# A minibinder against an Armatimonadota HAD family phosphatase

Target, a HAD family phosphatase or one domain of it: MHYRLAAIDLDETILAFDGSISERNRVAVLSLQEAGILPVIASGRMHEATVRFADLLNLPGPIISYNGAMIRTRADGALWHHRPIPSYPAARIVEYCETRGLHLNYYLEDHLYVHEPGRWAEFYVRHTGSPIEPIGDLRQLDGRAPTKLILIDEPDRIIGYQGELDPVFSQDLYITRTNPEYLEFMHPHANKGTALAILAARLGIDRSEVLAFGDGANDLPMLQWAGLSIAMGNGRQEVRDVASVVAPPFDRDGFAVAVEGILADGSSGPDRVWLDEGRIG

Starting binder, 66 residues: MKFDPNMTFDEFFKLGLRYFLKLKKAKDKMSPEEFRAKKKAFFEDLREFAKRYGLSDDSLSFFKDD

A model of the two together, with the target as the first chain:
Amino acid sequence: MHYRLAAIDLDETILAFDGSISERNRVAVLSLQEAGILPVIASGRMHEATVRFADLLNLPGPIISYNGAMIRTRADGALWHHRPIPSYPAARIVEYCETRGLHLNYYLEDHLYVHEPGRWAEFYVRHTGSPIEPIGDLRQLDGRAPTKLILIDEPDRIIGYQGELDPVFSQDLYITRTNPEYLEFMHPHANKGTALAILAARLGIDRSEVLAFGDGANDLPMLQWAGLSIAMGNGRQEVRDVASVVAPPFDRDGFAVAVEGILADGSSGPDRVWLDEGRIG
Amino acid sequence: MKFDPNMTFDEFFKLGLRYFLKLKKAKDKMSPEEFRAKKKAFFEDLREFAKRYGLSDDSLSFFKDD
């Protein structure tokens, strides 16, 4: 197998819980580049929130952000792919939230707008570090096409909102609960798998030459699409079931262990010491 | 694969991954019968080695058998 592209999830794949990257994982990313494999972050975060990790890892290539709704380059900031929420359903979600006094994150042109800097805005900033811009009534943005929306509230209330909104919008939006407190809204065809396929095609890279690493339900599309897929050992059962390989958990450097194993396939020296006599040849 | 009793879990996993990738490369270079036999041998070896680490083949399948 000759690989040319590696899509890498951030949270619970290469990042520790505190947002740091272990030295072993950092070296593994460098080793991919040295082997001629382009590493690309594929994250649910907004583009700007993802850029700092690309900087820490010295990644020159494009970033897949917003769970595949956006592909943006680093060199010149070019927008290679964008699947925003259509303006009409977006306005309906905004209306739902504004008339009920609910907190909504509104992502437009890679900026995060909110009605007010209340407790849920602070809660979100504490978890993500994303800068926010309070602008008052979000209906002033009607007619625009946001990349993503997040309704944030108490977990029991989120379940209720999803029950009300899913039947109304299931044809127009992808609605998912990514955290107990977060009800997220995306374009129905935005996912990491379609984004990875678009990126690979644009780079002239065949599907069989693509690696993907992930742990969560949102990684399923790219893990199912890639030529070789690696689930972290901490991943959900459904994720582990579709992947080619289940690596150790992320808190045991499972990403790095898998990369080291993949890249060692080209080595002939150490293998002679451990070869099974006559069994594999 | 040959078990080394001094092998760490990471070394075991990386060795297994190396042979798994060799097996995938070889699929189109042999008869289906030959491939099935080599695949069976690989997973038998993997299960024997995994027992050394207290792992069951039902709960910790590292490599998809397809």
């Amino acid at each position: 197998m000759h690989y040319r592209l590696a899509a890498i999830d951030l949270d619970e794949t290469i990042l520790a819980f505190d947002g740091s990257i272990s030295e072993r994982n950092r070296v593994a990313v460098l080793s991919l580049q040295e082997a001629g494999i382009l590493p690309v972050i594929a994250s649910g975060r907004m583009h700007e929130a993802t850029v700092r990790f690309a900087d820490l890892l010295n990644l020159p290539g494009p970033i897949i952000s917003y769970n595949g709704a956006m592909i943006r380059t680093r060199a010149d900031g070019a927008l290679w792919h964008h699947r925003p929420i259509p303006s009409y359903p977006a306005a309906r979600i905004v209306e739902y939230c504004e008339t009920r006094g609910l907190h909504l994150n509104y992502y437009l042109e890679d900026h995060l707008y909110v009605h007010e800097p209340g407790r849920w805005a602070e809660f979100y900033v504490r978890h993500t570090g994303s800068p926010i811009e309070p602008i008052g009534d979000l209906r002033q943005l009607d007619g625009r096409a946001p990349t993503k929306l997040i309704l944030i509230d108490e977990p029991d209330r989120i379940i209720g909102y999803q029950g009300e909104l899913d039947p109304v919008f299931s044809q127009d939006l992808y609605i998912t609960r990514t955290n107990p407190e977060y009800l997220e809204f995306m374009h129905p065809h935005a996912n990491k798998g379609t984004a990875l396929a678009i990126l690979a095609a644009r780079l002239g890279i065949d599907r069989s030459e693509v690696l993907a690493f992930g742990d969560g339900a949102n990684d399923l599309p790219m893990l199912q699409w890639a030529g070789l897929s690696i689930a972290m050992g901490n991943g959900r059962q459904e994720v582990r079931d579709v992947a080619s390989v289940v690596a150790p958990p992320f808190d045991r450097d499972g990403f790095a262990v898998a990369v080291e194993g993949i890249l060692a396939d080209g080595s002939s020296g150490p293998d002679r010491v451990w070869l099974d006599e006559g069994r594999i040849g | 694969m040959k078990f080394d009793p001094n092998m760490t879990f990471d070394e075991f996993f990386k060795l297994g991954l190396r042979y798994f990738l060799k097996l995938k490369k070889a699929k189109d270079k042999m008869s289906p019968e030959e491939f099935r036999a080599k695949k069976k041998a690989f997973f038998e070896d993997l299960r024997e080695f995994a027992k050394r680490y207290g792992l069951s083949d039902d709960s910790l399948s590292f490599f998809k058998d397809d």

The site centred on a target strand, Val245 to Ala247, and a helix bearing Val257 to Ile262. The binder's helix 1 lay across both, while its C-terminal loop paired with the strand. All structures and binding changes described here were computed, and none was measured. Each trial was compared with the template, the best design up to that point.

## Helix 2 and the N-terminal loop

In trial 1, p.Arg52Asn in the binder produced predicted binding equivalent to the template's. Neither side chain at this helix 2 position engaged the target steadily. Binder Lys38 and Asp45 gained packing on target Leu275 and Ile280, respectively, without evident benefit, and the template was kept.

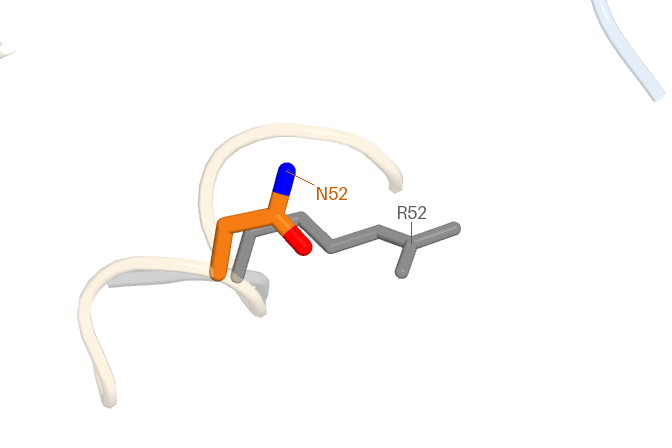
The p.Arg52Asn site, with no target residue near enough to draw; close-ups show old side chains in gray, new ones in orange and target residues in blue. In every panel, a dashed line is a polar contact in that particular model; only those that persist from model to model count as bonds in the text.

Once p.Met7Ala was introduced in trial 2, the modelled interaction persisted essentially unaltered. This N-terminal loop position lost its packing on target Trp274, but the binder shifted and made new contacts, including a salt bridge from its Lys38 to target Asp271. These may have compensated. The template stood.

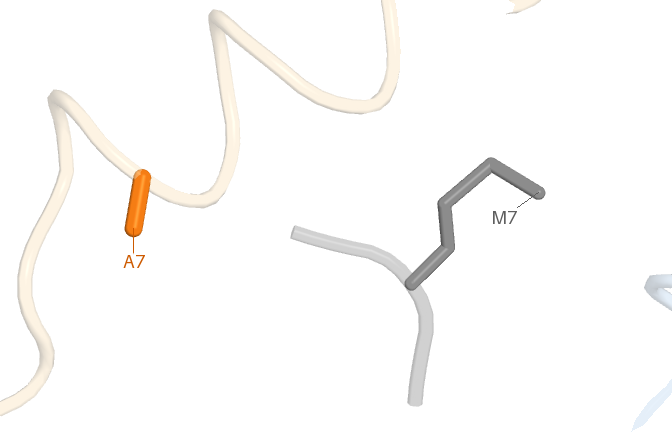
The p.Met7Ala site, with the old binder laid onto the new pose and no target residue near enough to draw.

## The target strand around Val245

In trial 3, p.Phe63Met was predicted to make the binder far looser. Its Phe63, in the C-terminal loop, had packed on target Val245, whereas methionine only grazed target Ser244. Binder Lys64 also lost its backbone hydrogen bond and packing with Ser244, and binder Phe13 lost target Val246. The rigid ring probably helped seat the loop against the strand.

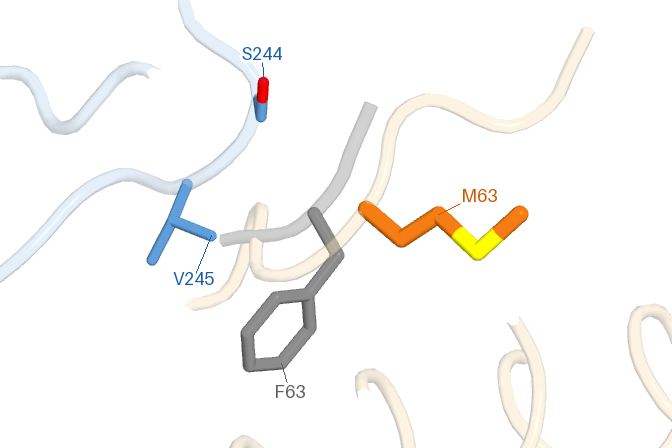
The p.Phe63Met substitution beside target Ser244 and Val245.

The trial 4 variant, p.Phe20Tyr with p.Phe63Leu, was expected to bind more weakly than the template. Binder Leu63 still packed on target Val245, but Tyr20 in helix 1 merely brushed Ser244 and Val245, having lost the phenylalanine's packing. Either substitution could have spoiled the fit around that valine.

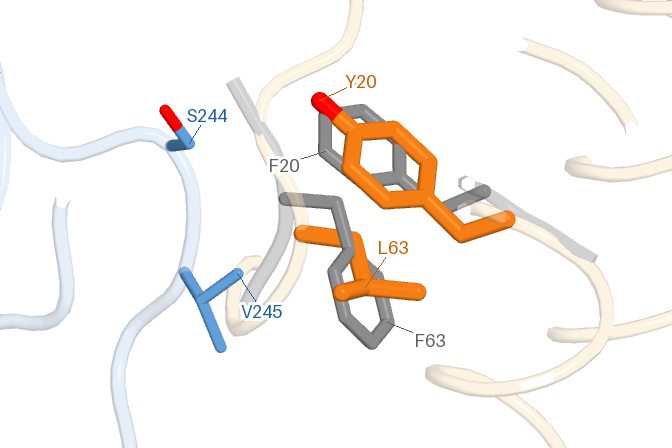
The p.Phe20Tyr and p.Phe63Leu substitutions with target Ser244 and Val245.

Carrying p.Phe13Glu, p.Lys22Gln, p.Lys25Arg and p.Phe63Ala in trial 5, the binder formed a far weaker predicted interaction. It could not be placed reliably on the target. Its Phe13 had covered target Val245 through Pro248 and Val257, a nonpolar patch ill suited to a carboxylate. The ring at 63 was also gone, and binder Lys22 and Lys25 had formed salt bridges with target Asp271 and Asp265, so no single cause could be assigned.

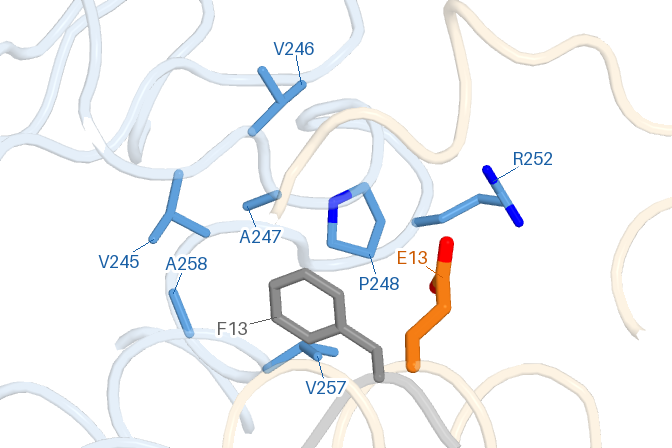
The p.Phe13Glu substitution amid target Val245 to Pro248, Arg252, Val257 and Ala258.

## Helix 1 and its flanking contacts

In trial 6, p.Asp10Glu with p.Lys14Leu produced looser computed binding. Binder Glu10 preserved the salt bridge to target Arg24 but approached the like-charged target Glu260. Binder Leu14 kept packing on target Val257 while losing the lysine's contact with Gly261 and salt bridge with Glu260. Plausibly, that glutamate needed a polar partner and had instead acquired a repulsive neighbour.

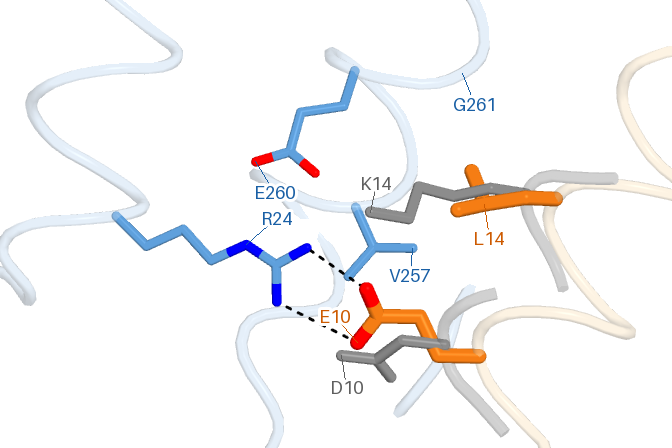
The p.Lys14Leu and p.Asp10Glu substitutions with target Arg24, Val257, Glu260 and Gly261.

Once p.Met1Leu, p.Glu11Tyr, p.Arg18Asn and p.Glu44Tyr were introduced in trial 7, the predicted interaction weakened sharply. The pose moved, and binder Asn18 hydrogen-bonded to the backbone of target Ala264, replacing the arginine's packing on Ala264 and Asp271. The other new residues had no lasting target contact. Shortening residue 18 may have mattered, but was not tested alone.

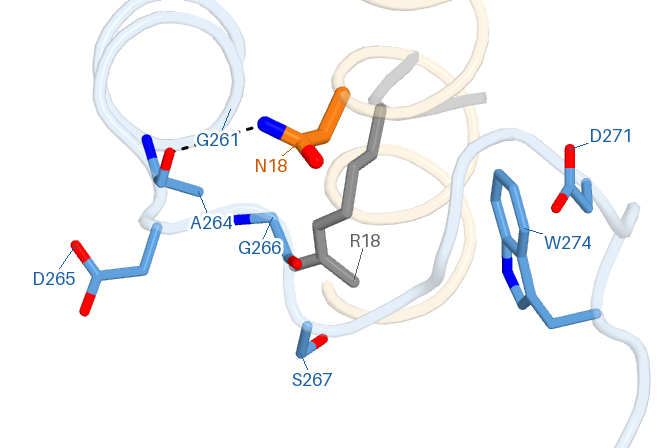
The p.Arg18Asn substitution near target Ala264, Asp265, Asp271 and Trp274.

In trial 8, p.Leu15Val with p.Lys64Gly likely made the binder much looser in the model. Binder Val15 still packed on target Trp274. Binder Gly64 retained the backbone hydrogen bond to target Ser244, but lost the lysine's packing there and its hydrogen bond to the Asp241 backbone. Glycine may have freed the loop, although valine, a poorer helix former than leucine, could also have contributed.

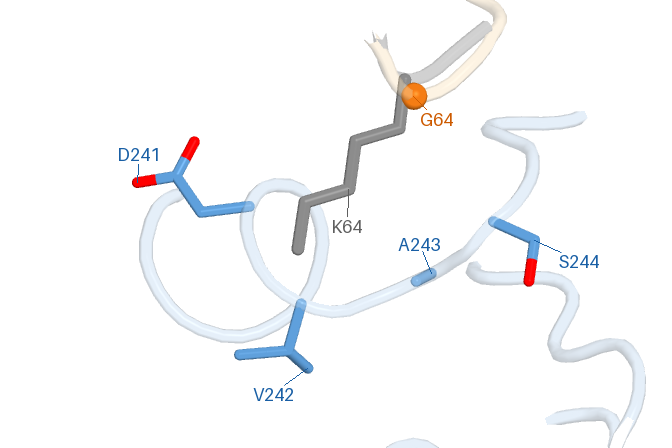
The p.Lys64Gly substitution alongside target Asp241 to Ser244.

The trial 9 variant, with p.Asp10Asn, p.Arg18Phe, p.Lys22Thr and p.Ser61Asn, was expected to show far weaker binding. Binder positions 10 and 22 lost their salt bridges with target Arg24 and Asp271, respectively. Binder Phe18 packed on target Gly266 in place of Ala264 and Asp271, while position 61 still only skimmed target Val246. Lost charge pairing was a reasonable, though unisolated, explanation.

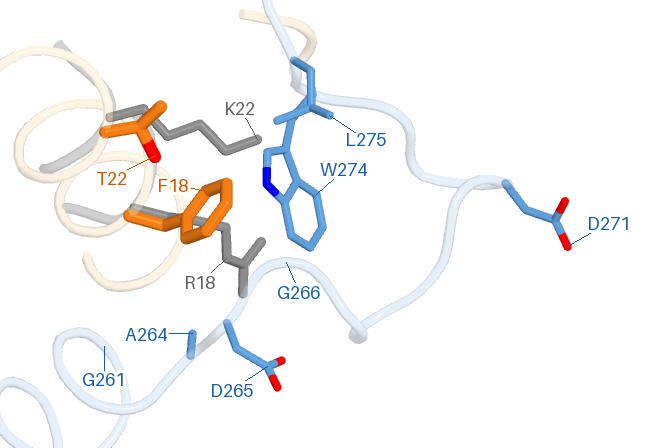
The p.Arg18Phe and p.Lys22Thr substitutions near target Ala264, Gly266, Asp271 and Trp274.

Carrying p.Lys24Trp in trial 10, the binder formed a modelled interaction far weaker than the template's. The lysine had rested on target Met1; tryptophan packed on target Leu228 and Ser244, and the pose shifted. Despite some new contacts, binder Phe13 lost target Val246, Phe63 lost Val245, and Lys64 lost its backbone bond to Ser244. The bulky indole apparently gained its place by disturbing the contacts along the strand.

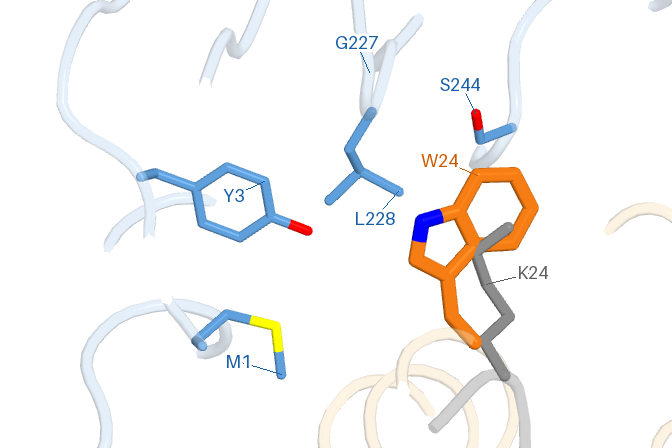
The p.Lys24Trp substitution among target Met1, Tyr3, Gly227, Leu228 and Ser244.

## The C-terminal loop and the edges of helix 1

In trial 11, p.Ser59Gln produced tighter predicted binding, and the variant became the template. Neither residue at this binder loop position touched the target consistently, so the contacts did not explain the gain.

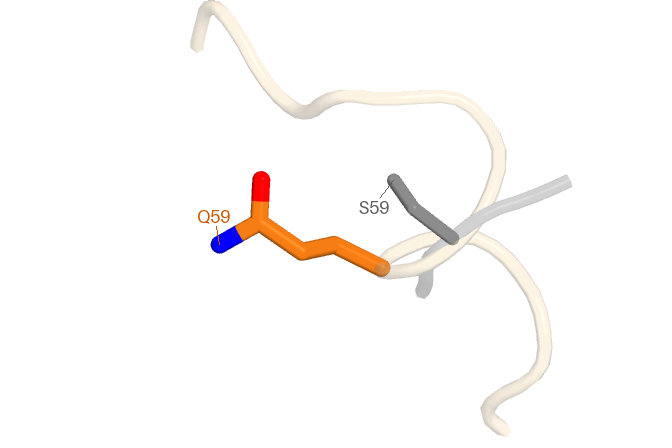
The p.Ser59Gln site, with the old binder laid onto the new pose and no target residue near enough to draw.

Once p.Lys14Gln, p.Phe20Tyr, p.Lys24Arg and p.Arg52Asn were introduced in trial 12, the computed interaction strengthened, and all were carried forward. Binder Lys14 had paired with target Glu260 but lain close to the positive target Arg24. Neutral Gln14 avoided that repulsion, hydrogen-bonding to Glu260 and the Val257 backbone while still packing on Val257 and Gly261.

Binder Tyr20 kept the packing on target Val245 and added a hydrogen bond to the Ser244 backbone, which it had not made alongside Leu63 in trial 4. Binder Arg24, replacing a lysine that by then only grazed target Leu228, packed on that leucine and hydrogen-bonded to the Gly227 backbone. Binder Asn52 remained uninvolved. The new hydrogen bonds plausibly helped, but no substitution could be credited individually.

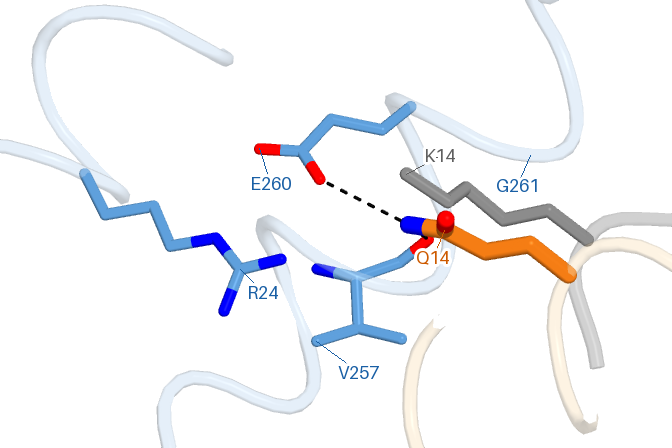
The p.Lys14Gln substitution with target Arg24, Val257, Glu260 and Gly261.

In trial 13, p.Lys25Ala with p.Leu60Ser was predicted to make the binder tighter, and both entered the template. Binder Lys25 had by then packed on target Met1, a contact that alanine gave up, while position 60 had no stable contact before or after. The interface offered no clear reason for the improvement.

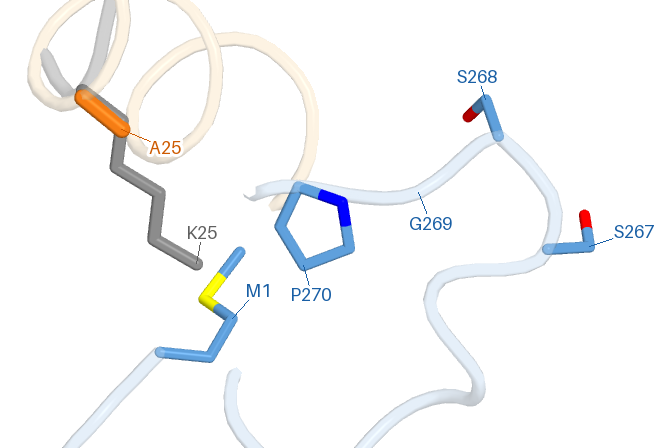
The p.Lys25Ala substitution near target Met1 and Ser268 to Pro270.

## Core and periphery of the interface

The p.Glu44Asp variant of trial 14 was expected to bind on a par with the template, which was retained. The substitution shortened an acidic side chain in helix 2 that had no steady target partner in either form.

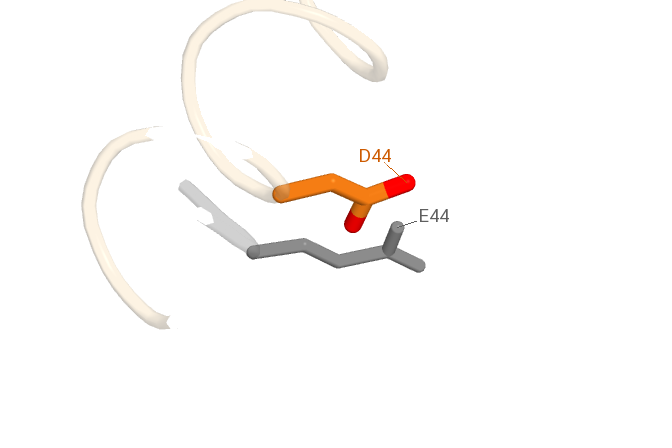
The p.Glu44Asp site, with no target residue near enough to draw.

Carrying p.Phe13Val and p.Lys64Tyr in trial 15, the binder formed a much weaker predicted interaction. No dependable pose emerged. Valine was probably too small to span the patch under binder Phe13, from target Val245 to Val257. Binder Lys64, which had hydrogen-bonded to the backbones of target Val242 and Ser244, was replaced at the same time and may have shared responsibility.

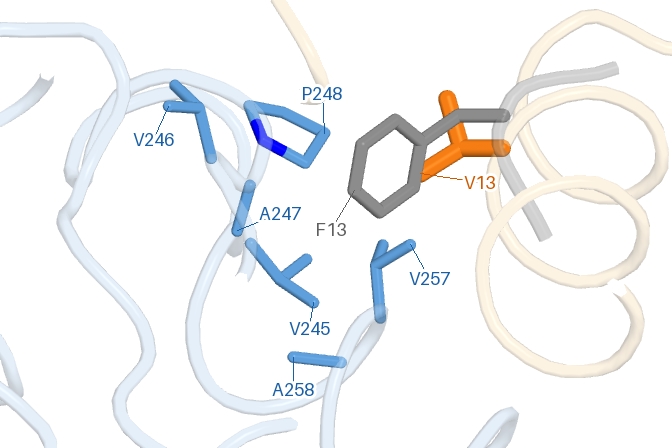
The p.Phe13Val substitution facing target Val245 to Pro248, Val257 and Ala258.

In trial 16, p.Asn6Ser produced about the same computed binding and was not adopted. Both small polar residues sat in the binder's N-terminal loop without engaging the target.

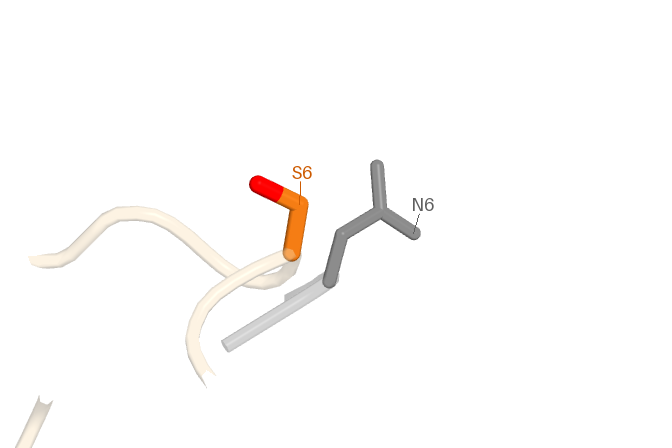
The p.Asn6Ser site, with no target residue near enough to draw.

Once p.Arg36Glu and p.Ala41Glu were introduced in trial 17, the predicted interaction remained much as before, and the template stayed. Although the pose shifted, neither helix 2 position held a target contact before or after, which probably explained why the extra negative charge was tolerated.

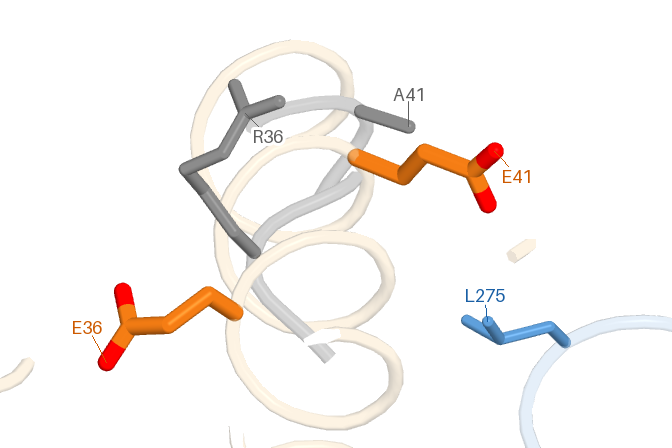
The p.Ala41Glu and p.Arg36Glu substitutions with target Leu275.

## The resulting interface

The best design came from trial 13 and combined p.Lys14Gln, p.Phe20Tyr, p.Lys24Arg, p.Lys25Ala, p.Arg52Asn, p.Ser59Gln and p.Leu60Ser. It had a confidently modelled interface and was predicted to bind far better than the starting binder.

Its sequence: MKFDPNMTFDEFFQLGLRYYLKLRAAKDKMSPEEFRAKKKAFFEDLREFAKNYGLSDDQSSFFKDD

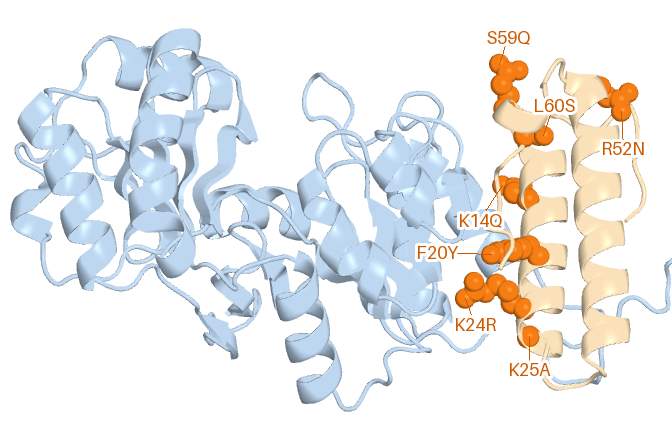
The whole final complex, with the target in pale blue, the binder in pale orange and side chains that differ from the start as orange spheres.

The predictions favored a nonpolar core over the target's strand and helix, with phenylalanine at binder positions 13 and 63. The leucines at 17 and 21 also packed there but were never varied. Lysine at binder position 64 accompanied a loop secured by backbone hydrogen bonds to target Ser244 and Val246.

Around that core, the favored design had polar side chains matched to their partners: binder Asp10 against target Arg24, Gln14 against Glu260, and Tyr20 and Arg24 reaching the target backbone at Ser244 and Gly227. The predictions argued against tryptophan at binder position 24 and methionine at 63 and, from combined substitutions only, against small or charged residues at 13, leucine at 14, and replacing Arg18 or Lys64. Binder positions 6, 7, 36, 41, 44 and 52 tolerated change, while the gain at 59 showed that a residue without steady target contact could still affect predicted binding.